The starting design was a 66-residue, three-helix minibinder set against 3,4-dihydroxy-2-butanone 4-phosphate synthase from Haemophilus influenzae. All structures here were modelled, and every effect on binding came from calculation rather than experiment.

Target: MNQSILSPFGNTAEERVLNAINAFKNGTGVLVLDDEDRENEGDLIFPAETITPEQMAKLIRYGSGIVCLCITDERCQQLDLPSMVEHNNSVNKTAFTVTIEAAKGVSTGVSAADRVTTIQTAIADNAVPTDLHRPGHVFPLRAVNGGVLTRRGHTEASVDLARLAGFKEAGVICEITNDDGTMARTPDIVEFAKKFGYSVLTIEDLVEYRLANNI

Starting binder: RSPMLELQEERAEEARERLKDPDLDPRARATIEVGLREWDALTPEEQEELADEFVRNAARHMLGGR

Backbone model:
Amino acid sequence: MNQSILSPFGNTAEERVLNAINAFKNGTGVLVLDDEDRENEGDLIFPAETITPEQMAKLIRYGSGIVCLCITDERCQQLDLPSMVEHNNSVNKTAFTVTIEAAKGVSTGVSAADRVTTIQTAIADNAVPTDLHRPGHVFPLRAVNGGVLTRRGHTEASVDLARLAGFKEAGVICEITNDDGTMARTPDIVEFAKKFGYSVLTIEDLVEYRLANNI
Amino acid sequence: RSPMLELQEERAEEARERLKDPDLDPRARATIEVGLREWDALTPEEQEELADEFVRNAARHMLGGR
Repeated sequence: MNQSILSPFGNTAEERVLNAINAFKNGTGVLVLDDEDRENEGDLIFPAETITPEQMAKLIRYGSGIVCLCITDERCQQLDLPSMVEHNNSVNKTAFTVTIEAAKGVSTGVSAADRVTTIQTAIADNAVPTDLHRPGHVFPLRAVNGGVLTRRGHTEASVDLARLAGFKEAGVICEITNDDGTMARTPDIVEFAKKFGYSVLTIEDLVEYRLANNI
Repeated sequence: RSPMLELQEERAEEARERLKDPDLDPRARATIEVGLREWDALTPEEQEELADEFVRNAARHMLGGR
């Protein structure tokens, strides 16, 4: 990871992580870069508990349009959601069978407001499987137990960051794309973050922070 | 026709039916009204393209890892 390009967002792993935690607490989002030898992508992440329709609209506008709700294995079991490895599924029908929609209170399900309603329905303390229709327009992803210390994914990072910020263990993520449809890489993500005032950190930063603080 | 467009149309119709209930929760009513307004502002061609784009992006997402 090129650490000098990230200095505007903090000079150390600890600083970048603390800035990201504070961003969440202040009702804003963060950009998380994964390892160069993994996806080498940047996701815009918000805590599921606090995400607003305006923030969701930003994900839809500047991301791939595929908005994922990252939740714990316990939440997946509570909602009767399939335990699937997301990168092993290759067909349109499989994508539909893993998606969700709020059963009530949405229109088509695709709007920013509808996706927020679906997310709020899914993370409610008393949520049950019948609160959700399948399929829908939100993609649940299961974060593995242990978070980024066990799997170095954006899924785990979003749940870890939400927890560290004092919110429910649930994050909303969407990969950022360039205007030409290509995936945004580190330089593009840095420019995006400066333009919109988001914090930036890496999965490695979060791993280092968690290990150093035993959390 | 795209299965996703059919889903979106079915959800929109269901939502219009729910708006007829005078006891519908005010927050749910507001959300449905915003979503239907945005949907109805699209031409049929734009609605179909939205659905097709969603399907293509969903398929690509399922091939990748997070």

Binder helices 1 and 2 lay along target loops, where binder R11 formed a salt bridge with target E101. Helix 3 covered a largely hydrophobic patch made by target I66, F96 and F139, and the binder's terminal R66 reached target D43 and E175. All mutations were in the binder, and each mutant was compared with the parent sequence, the best design up to that point.

## Mutant 1: I32M, A58P, M62E

Binder I32 packed on target G105 and V106, A58 on target F139, and M62 on target T94 and A95. Computed binding fell sharply, and no reliable pose emerged. Proline may have disrupted helix 3, or glutamate put charge in a nonpolar site, but the effects could not be separated.

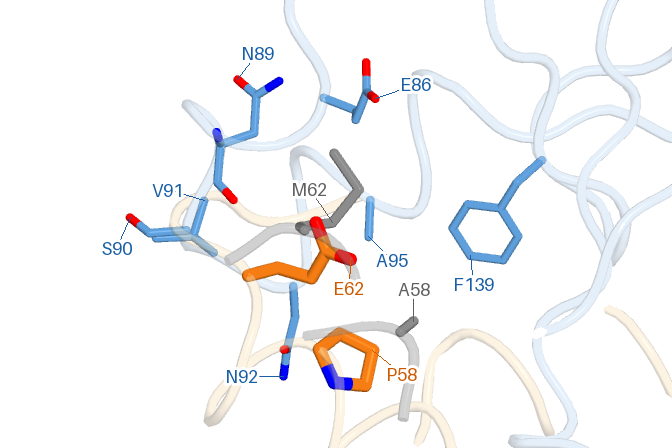
M62E and A58P, laid onto the parent's pose near target S90, A95 and F139, with old side chains gray, new ones orange and target residues blue. In every panel, a dashed line is a polar contact in that particular model; the text goes by what most predictions agree on, which may be fewer bonds.

## Mutant 2: R18E

Binder R18, in helix 1, only grazed target K104 and G105. Its replacement was predicted to stabilize the complex greatly. E18 packed on K104 and hydrogen-bonded to the G105 backbone, while binder E14 gained a hydrogen bond to target H133. An acid probably suited the neighboring lysine better than another positive charge. R18E entered the parent sequence.

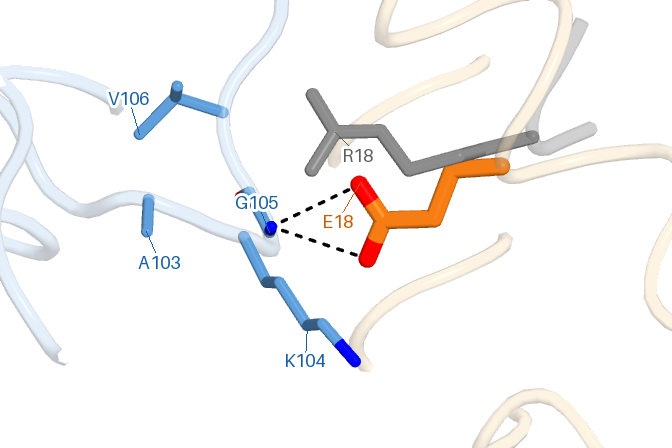
R18E beside target K104 and G105.

## Mutant 3: L7V, E18F, A58S

Binder L7 rested on target P135, E18 engaged target K104 and G105, and A58 met target F139. Computed binding went far down. V7 and S58 hardly reached their partners, and F18 kept the K104 packing but lost the hydrogen bond, which a phenyl ring cannot make. Any of these losses could have contributed.

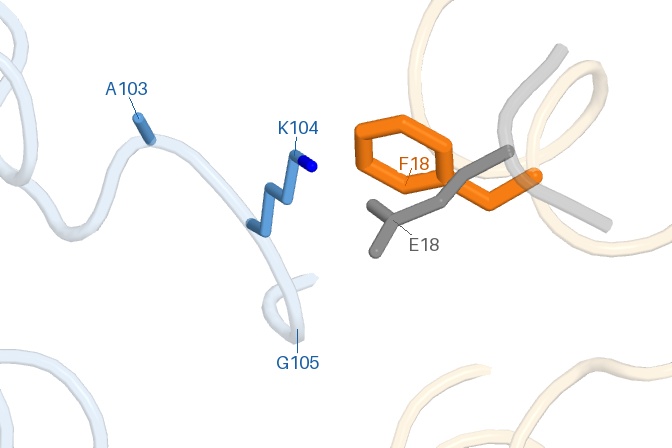
E18F beside target K104 and G105.

## Mutant 4: Q8D, R11Y, A58S

Binder Q8 hydrogen-bonded to target H137, R11 bound target E101 and the P135 backbone, and A58 packed on target F139. This combination was predicted to destabilize the complex severely, leaving no dependable pose. Tyrosine could not supply the salt bridge, and the shorter aspartate may have missed H137.

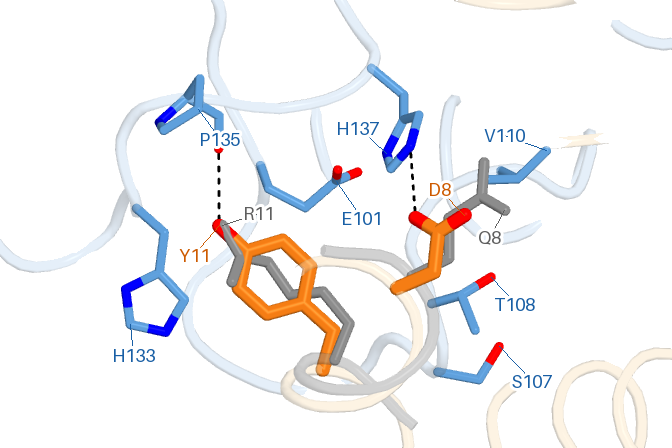
R11Y and Q8D near target E101, P135 and H137.

## Mutant 5: E14Y, E18Q, N57Y

Binder E14, E18 and N57 hydrogen-bonded to target H133, the G105 backbone and the S64 backbone, respectively. A large drop in computed binding followed. Y14 merely brushed H133, and Q18 kept its bond but left target K104. Y57 packed on target I66, C68 and F139 without bonding to S64. The added packing apparently did not repay the lost polar interactions.

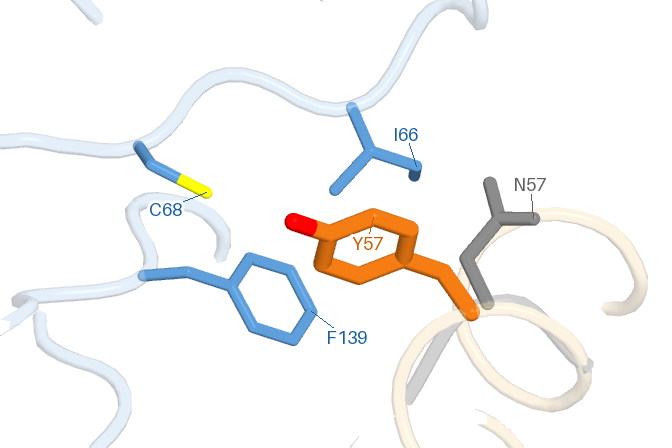
N57Y near target I66, C68 and F139, with the old binder laid onto the new pose.

## Mutant 6: E18M, F54M, G64S

Binder E18 held target K104 and G105, F54 sat among target I66, V110, H137 and F139, and G64 skimmed target E39. Computed binding went down steeply, and the binder could not be placed confidently. Losing the acid or the aromatic ring could each have been costly.

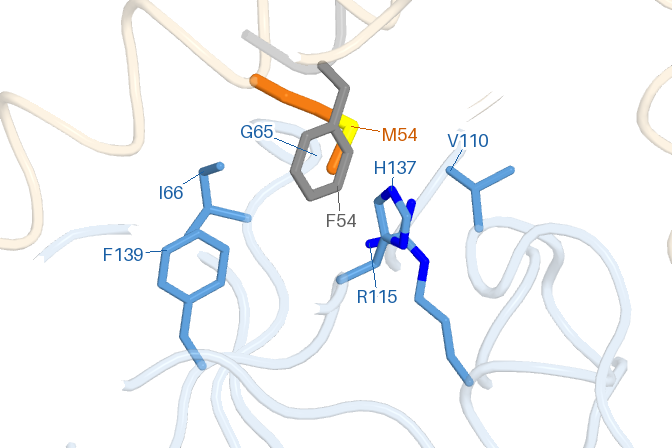
F54M among target I66, V110, H137 and F139.

## Mutant 7: W39S

Binder W39, in helix 2, packed on target T108. The mutation was predicted to destabilize the complex. Serine scarcely touched T108, suggesting that a large side chain was needed to span the gap.

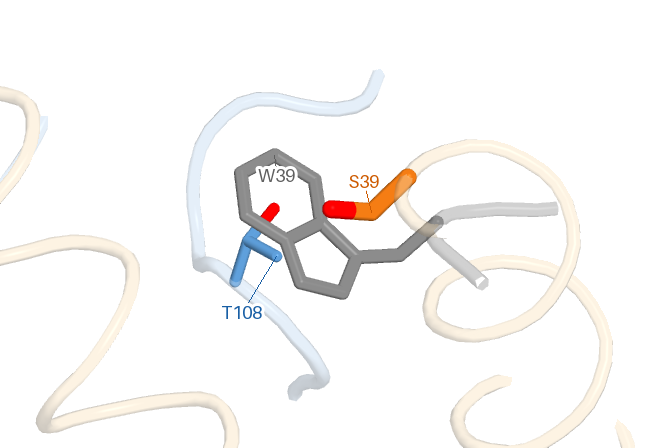
W39S opposite target T108.

## Mutant 8: N57R, A59E, H61I

Binder N57 bonded to the target S64 backbone and, like H61, packed on target I66. Binder A59 had no steady partner. Computed binding went up. R57 kept the hydrogen bond and added packing on S64, while I61 packed on target S64, I66 and E175. E59 made no lasting contact. Fuller coverage of this loop probably helped, though no mutation was isolated. All three joined the parent sequence.

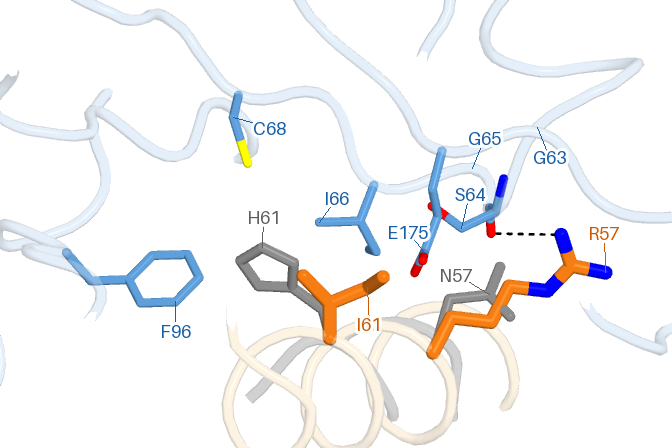
H61I and N57R against target S64, I66 and E175.

## Mutant 9: T31E, I32L, R37E

In binder helix 2, T31 lightly touched target G105, A113 and D114, I32 packed on target G105 and V106, and R37 had no regular partner. The complex was predicted to be strongly destabilized. L32 kept the same partners, neither glutamate engaged the target, and the distant binder R66 exchanged some contacts. These changes did not clearly explain so large a loss.

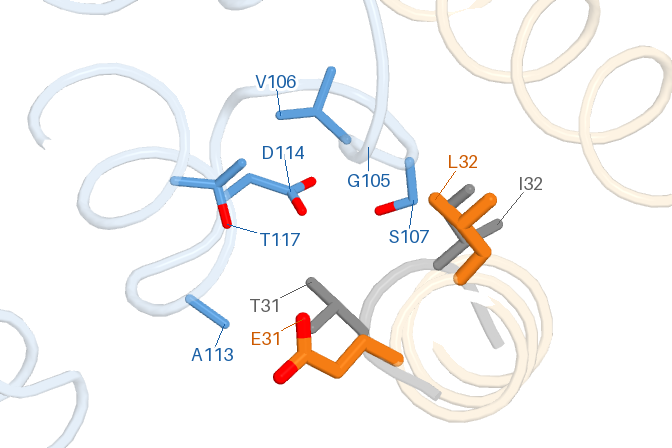
I32L and T31E near target G105, V106, A113 and D114.

## Mutant 10: R11Q, A12R, L36I

Besides its salt bridge and backbone bond, binder R11 packed on target T108 and H133. Binder A12 grazed target S107 and T108, and L36 packed on S107. Computed binding dropped heavily, with no trustworthy pose. Glutamine lacked the charge to pair with target E101, and R12 may have crowded the loop.

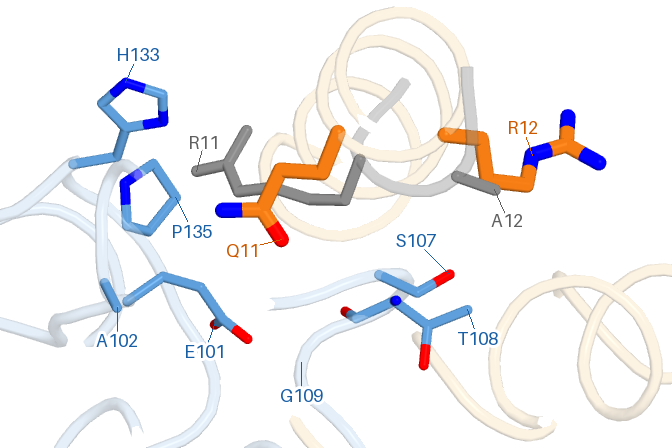
R11Q and A12R near target E101, S107 and T108.

## Mutant 11: T31N

Binder T31 made only glancing contact with target G105, A113 and D114. Computed binding stayed about level. N31 had no steady partner, so threonine's light touch probably contributed little. The parent sequence was retained.

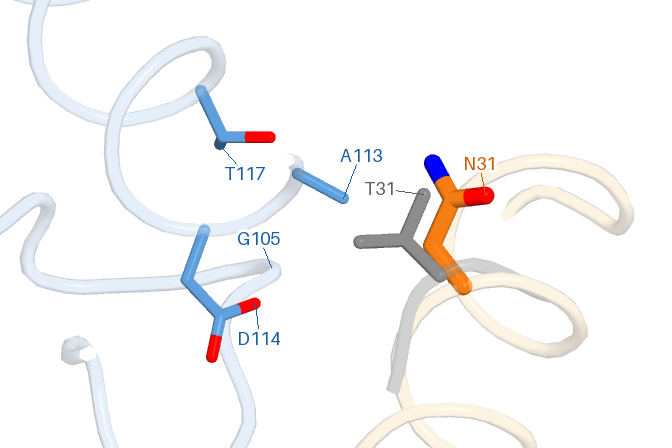
T31N near target G105, A113 and D114.

## Mutant 12: F54Q

Binder F54 packed against target I66, V110, H137 and F139. This single mutation was predicted to destabilize the complex greatly. Q54 only brushed target G65, I66, V110 and R115, and nearby binder A58 and I61 also lost packing. A flexible, polar amide presumably could not fill the site as the ring had.

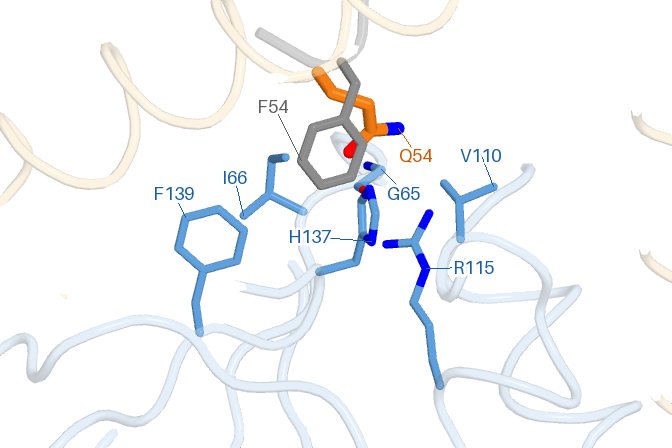
F54Q among target I66, V110, H137 and F139.

## Mutant 13: R11E, L36Y, G65V

Binder R11 paired with target E101, L36 rested on target S107, and binder G65 lay loosely by target E39, N92 and T94. Down went computed binding, by a wide margin, and the pose was uncertain. E11 would be expected to repel E101, although the two bulkier replacements may also have interfered.

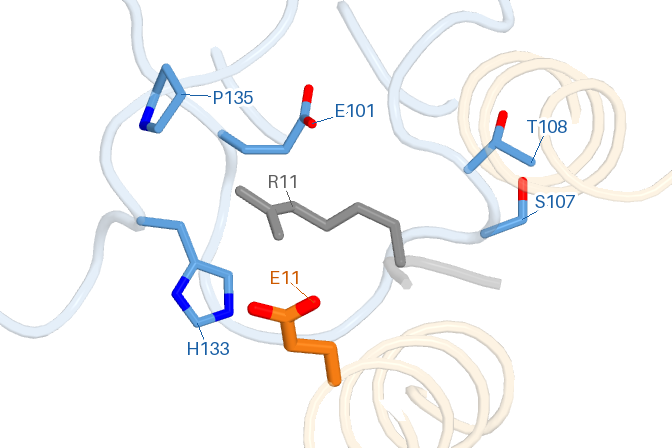
R11E, laid onto the parent's pose near target E101 and P135.

## Mutant 14: R11P, R57W, M62F

Binder R11 bound target E101 and P135, R57 held target S64 and I66, and M62 now packed on target M84, F96 and F139. Severe destabilization was predicted, without a credible pose. Proline removed the charge and may have distorted helix 1, while the new rings may have fitted poorly.

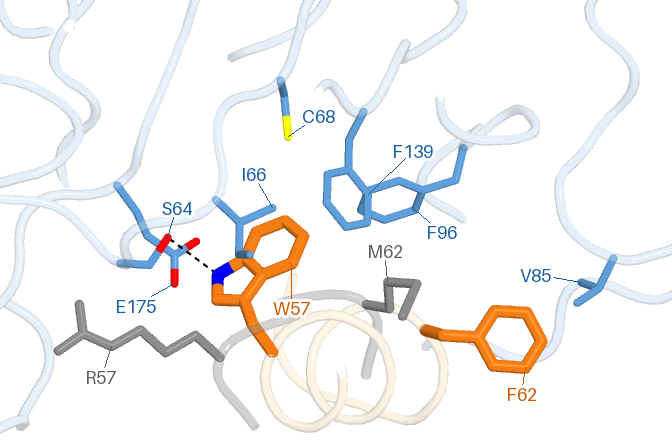
R57W and M62F near target S64, I66, F96 and F139.

## Mutant 15: R57W

Here only binder R57 changed, a residue that packed on target S64 and I66 and bonded to the S64 backbone. Computed binding went down a long way. W57 kept the packing but not the bond, and binder A58 lost contact with target I66 and F139. Like tyrosine earlier, the ring seemed a poor substitute for a flexible hydrogen-bond donor.

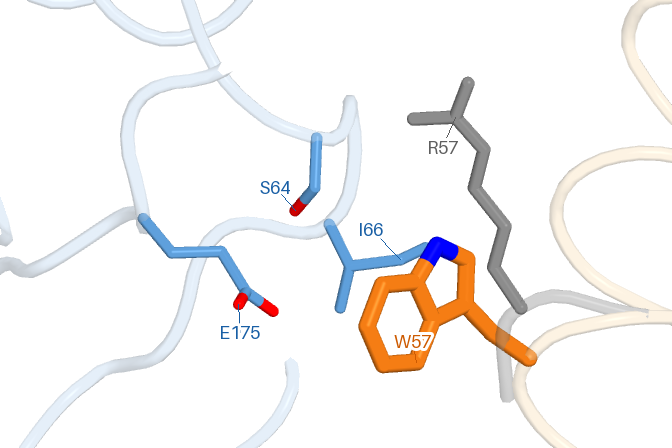
R57W near target S64 and I66, with the old binder laid onto the new pose.

## Mutant 16: A15G

Binder A15 packed on target S107. Computed binding was essentially unchanged. G15 barely reached target V106, but binder A12 gained a backbone hydrogen bond with S107, perhaps offsetting the missing methyl group. The mutation was not kept.

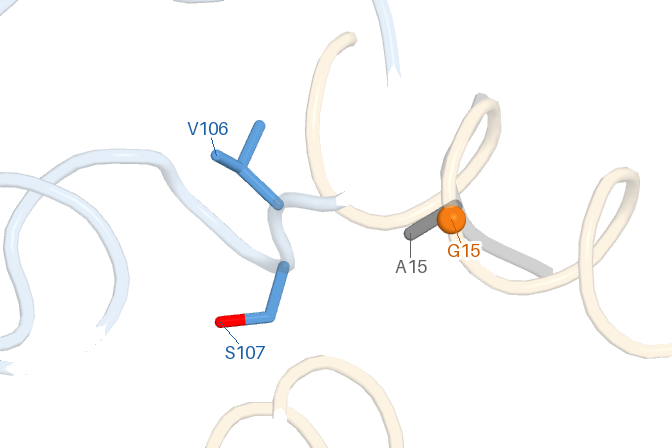
A15G beside target V106 and S107.

## The resulting design

The best design was mutant 8, carrying R18E, N57R, A59E and H61I. Its modelled interface was confident, and its computed binding far exceeded that of the start.

Final binder: RSPMLELQEERAEEAREELKDPDLDPRARATIEVGLREWDALTPEEQEELADEFVRRAERIMLGGR

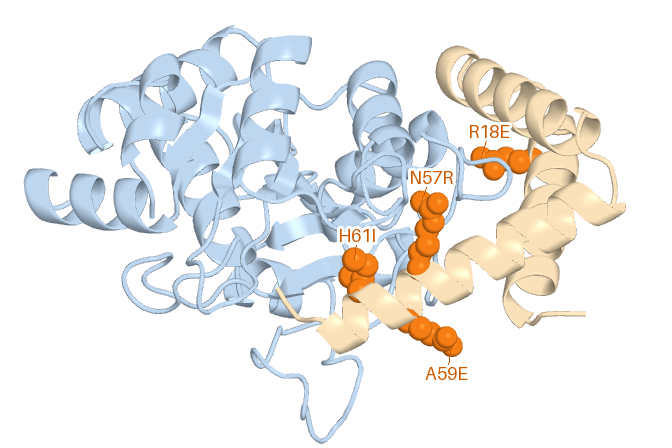
The final complex, with the target pale blue, the binder pale orange and the side chains that differ from the start as orange spheres.

Against this target, the predictions favored an acid at binder position 18, beside target K104 and G105, and a large hydrophobic ring at 54, over target I66 and F139. They favored a flexible donor at 57 for the target S64 backbone, with arginine doing well alongside isoleucine at 61, and a bulky residue at 39 to reach target T108. Arginine at 11, paired with target E101, also appeared important, although it was only ever changed with other residues. Binder Q8, M62 and R66 made further contacts whose individual worth went untested, while positions 15 and 31 each tolerated a modest change. The changes to avoid were arginine at 18, a small residue at 39, a polar one at 54 and tryptophan at 57, and probably also prolines within the helices or loss of the positive charge at 11.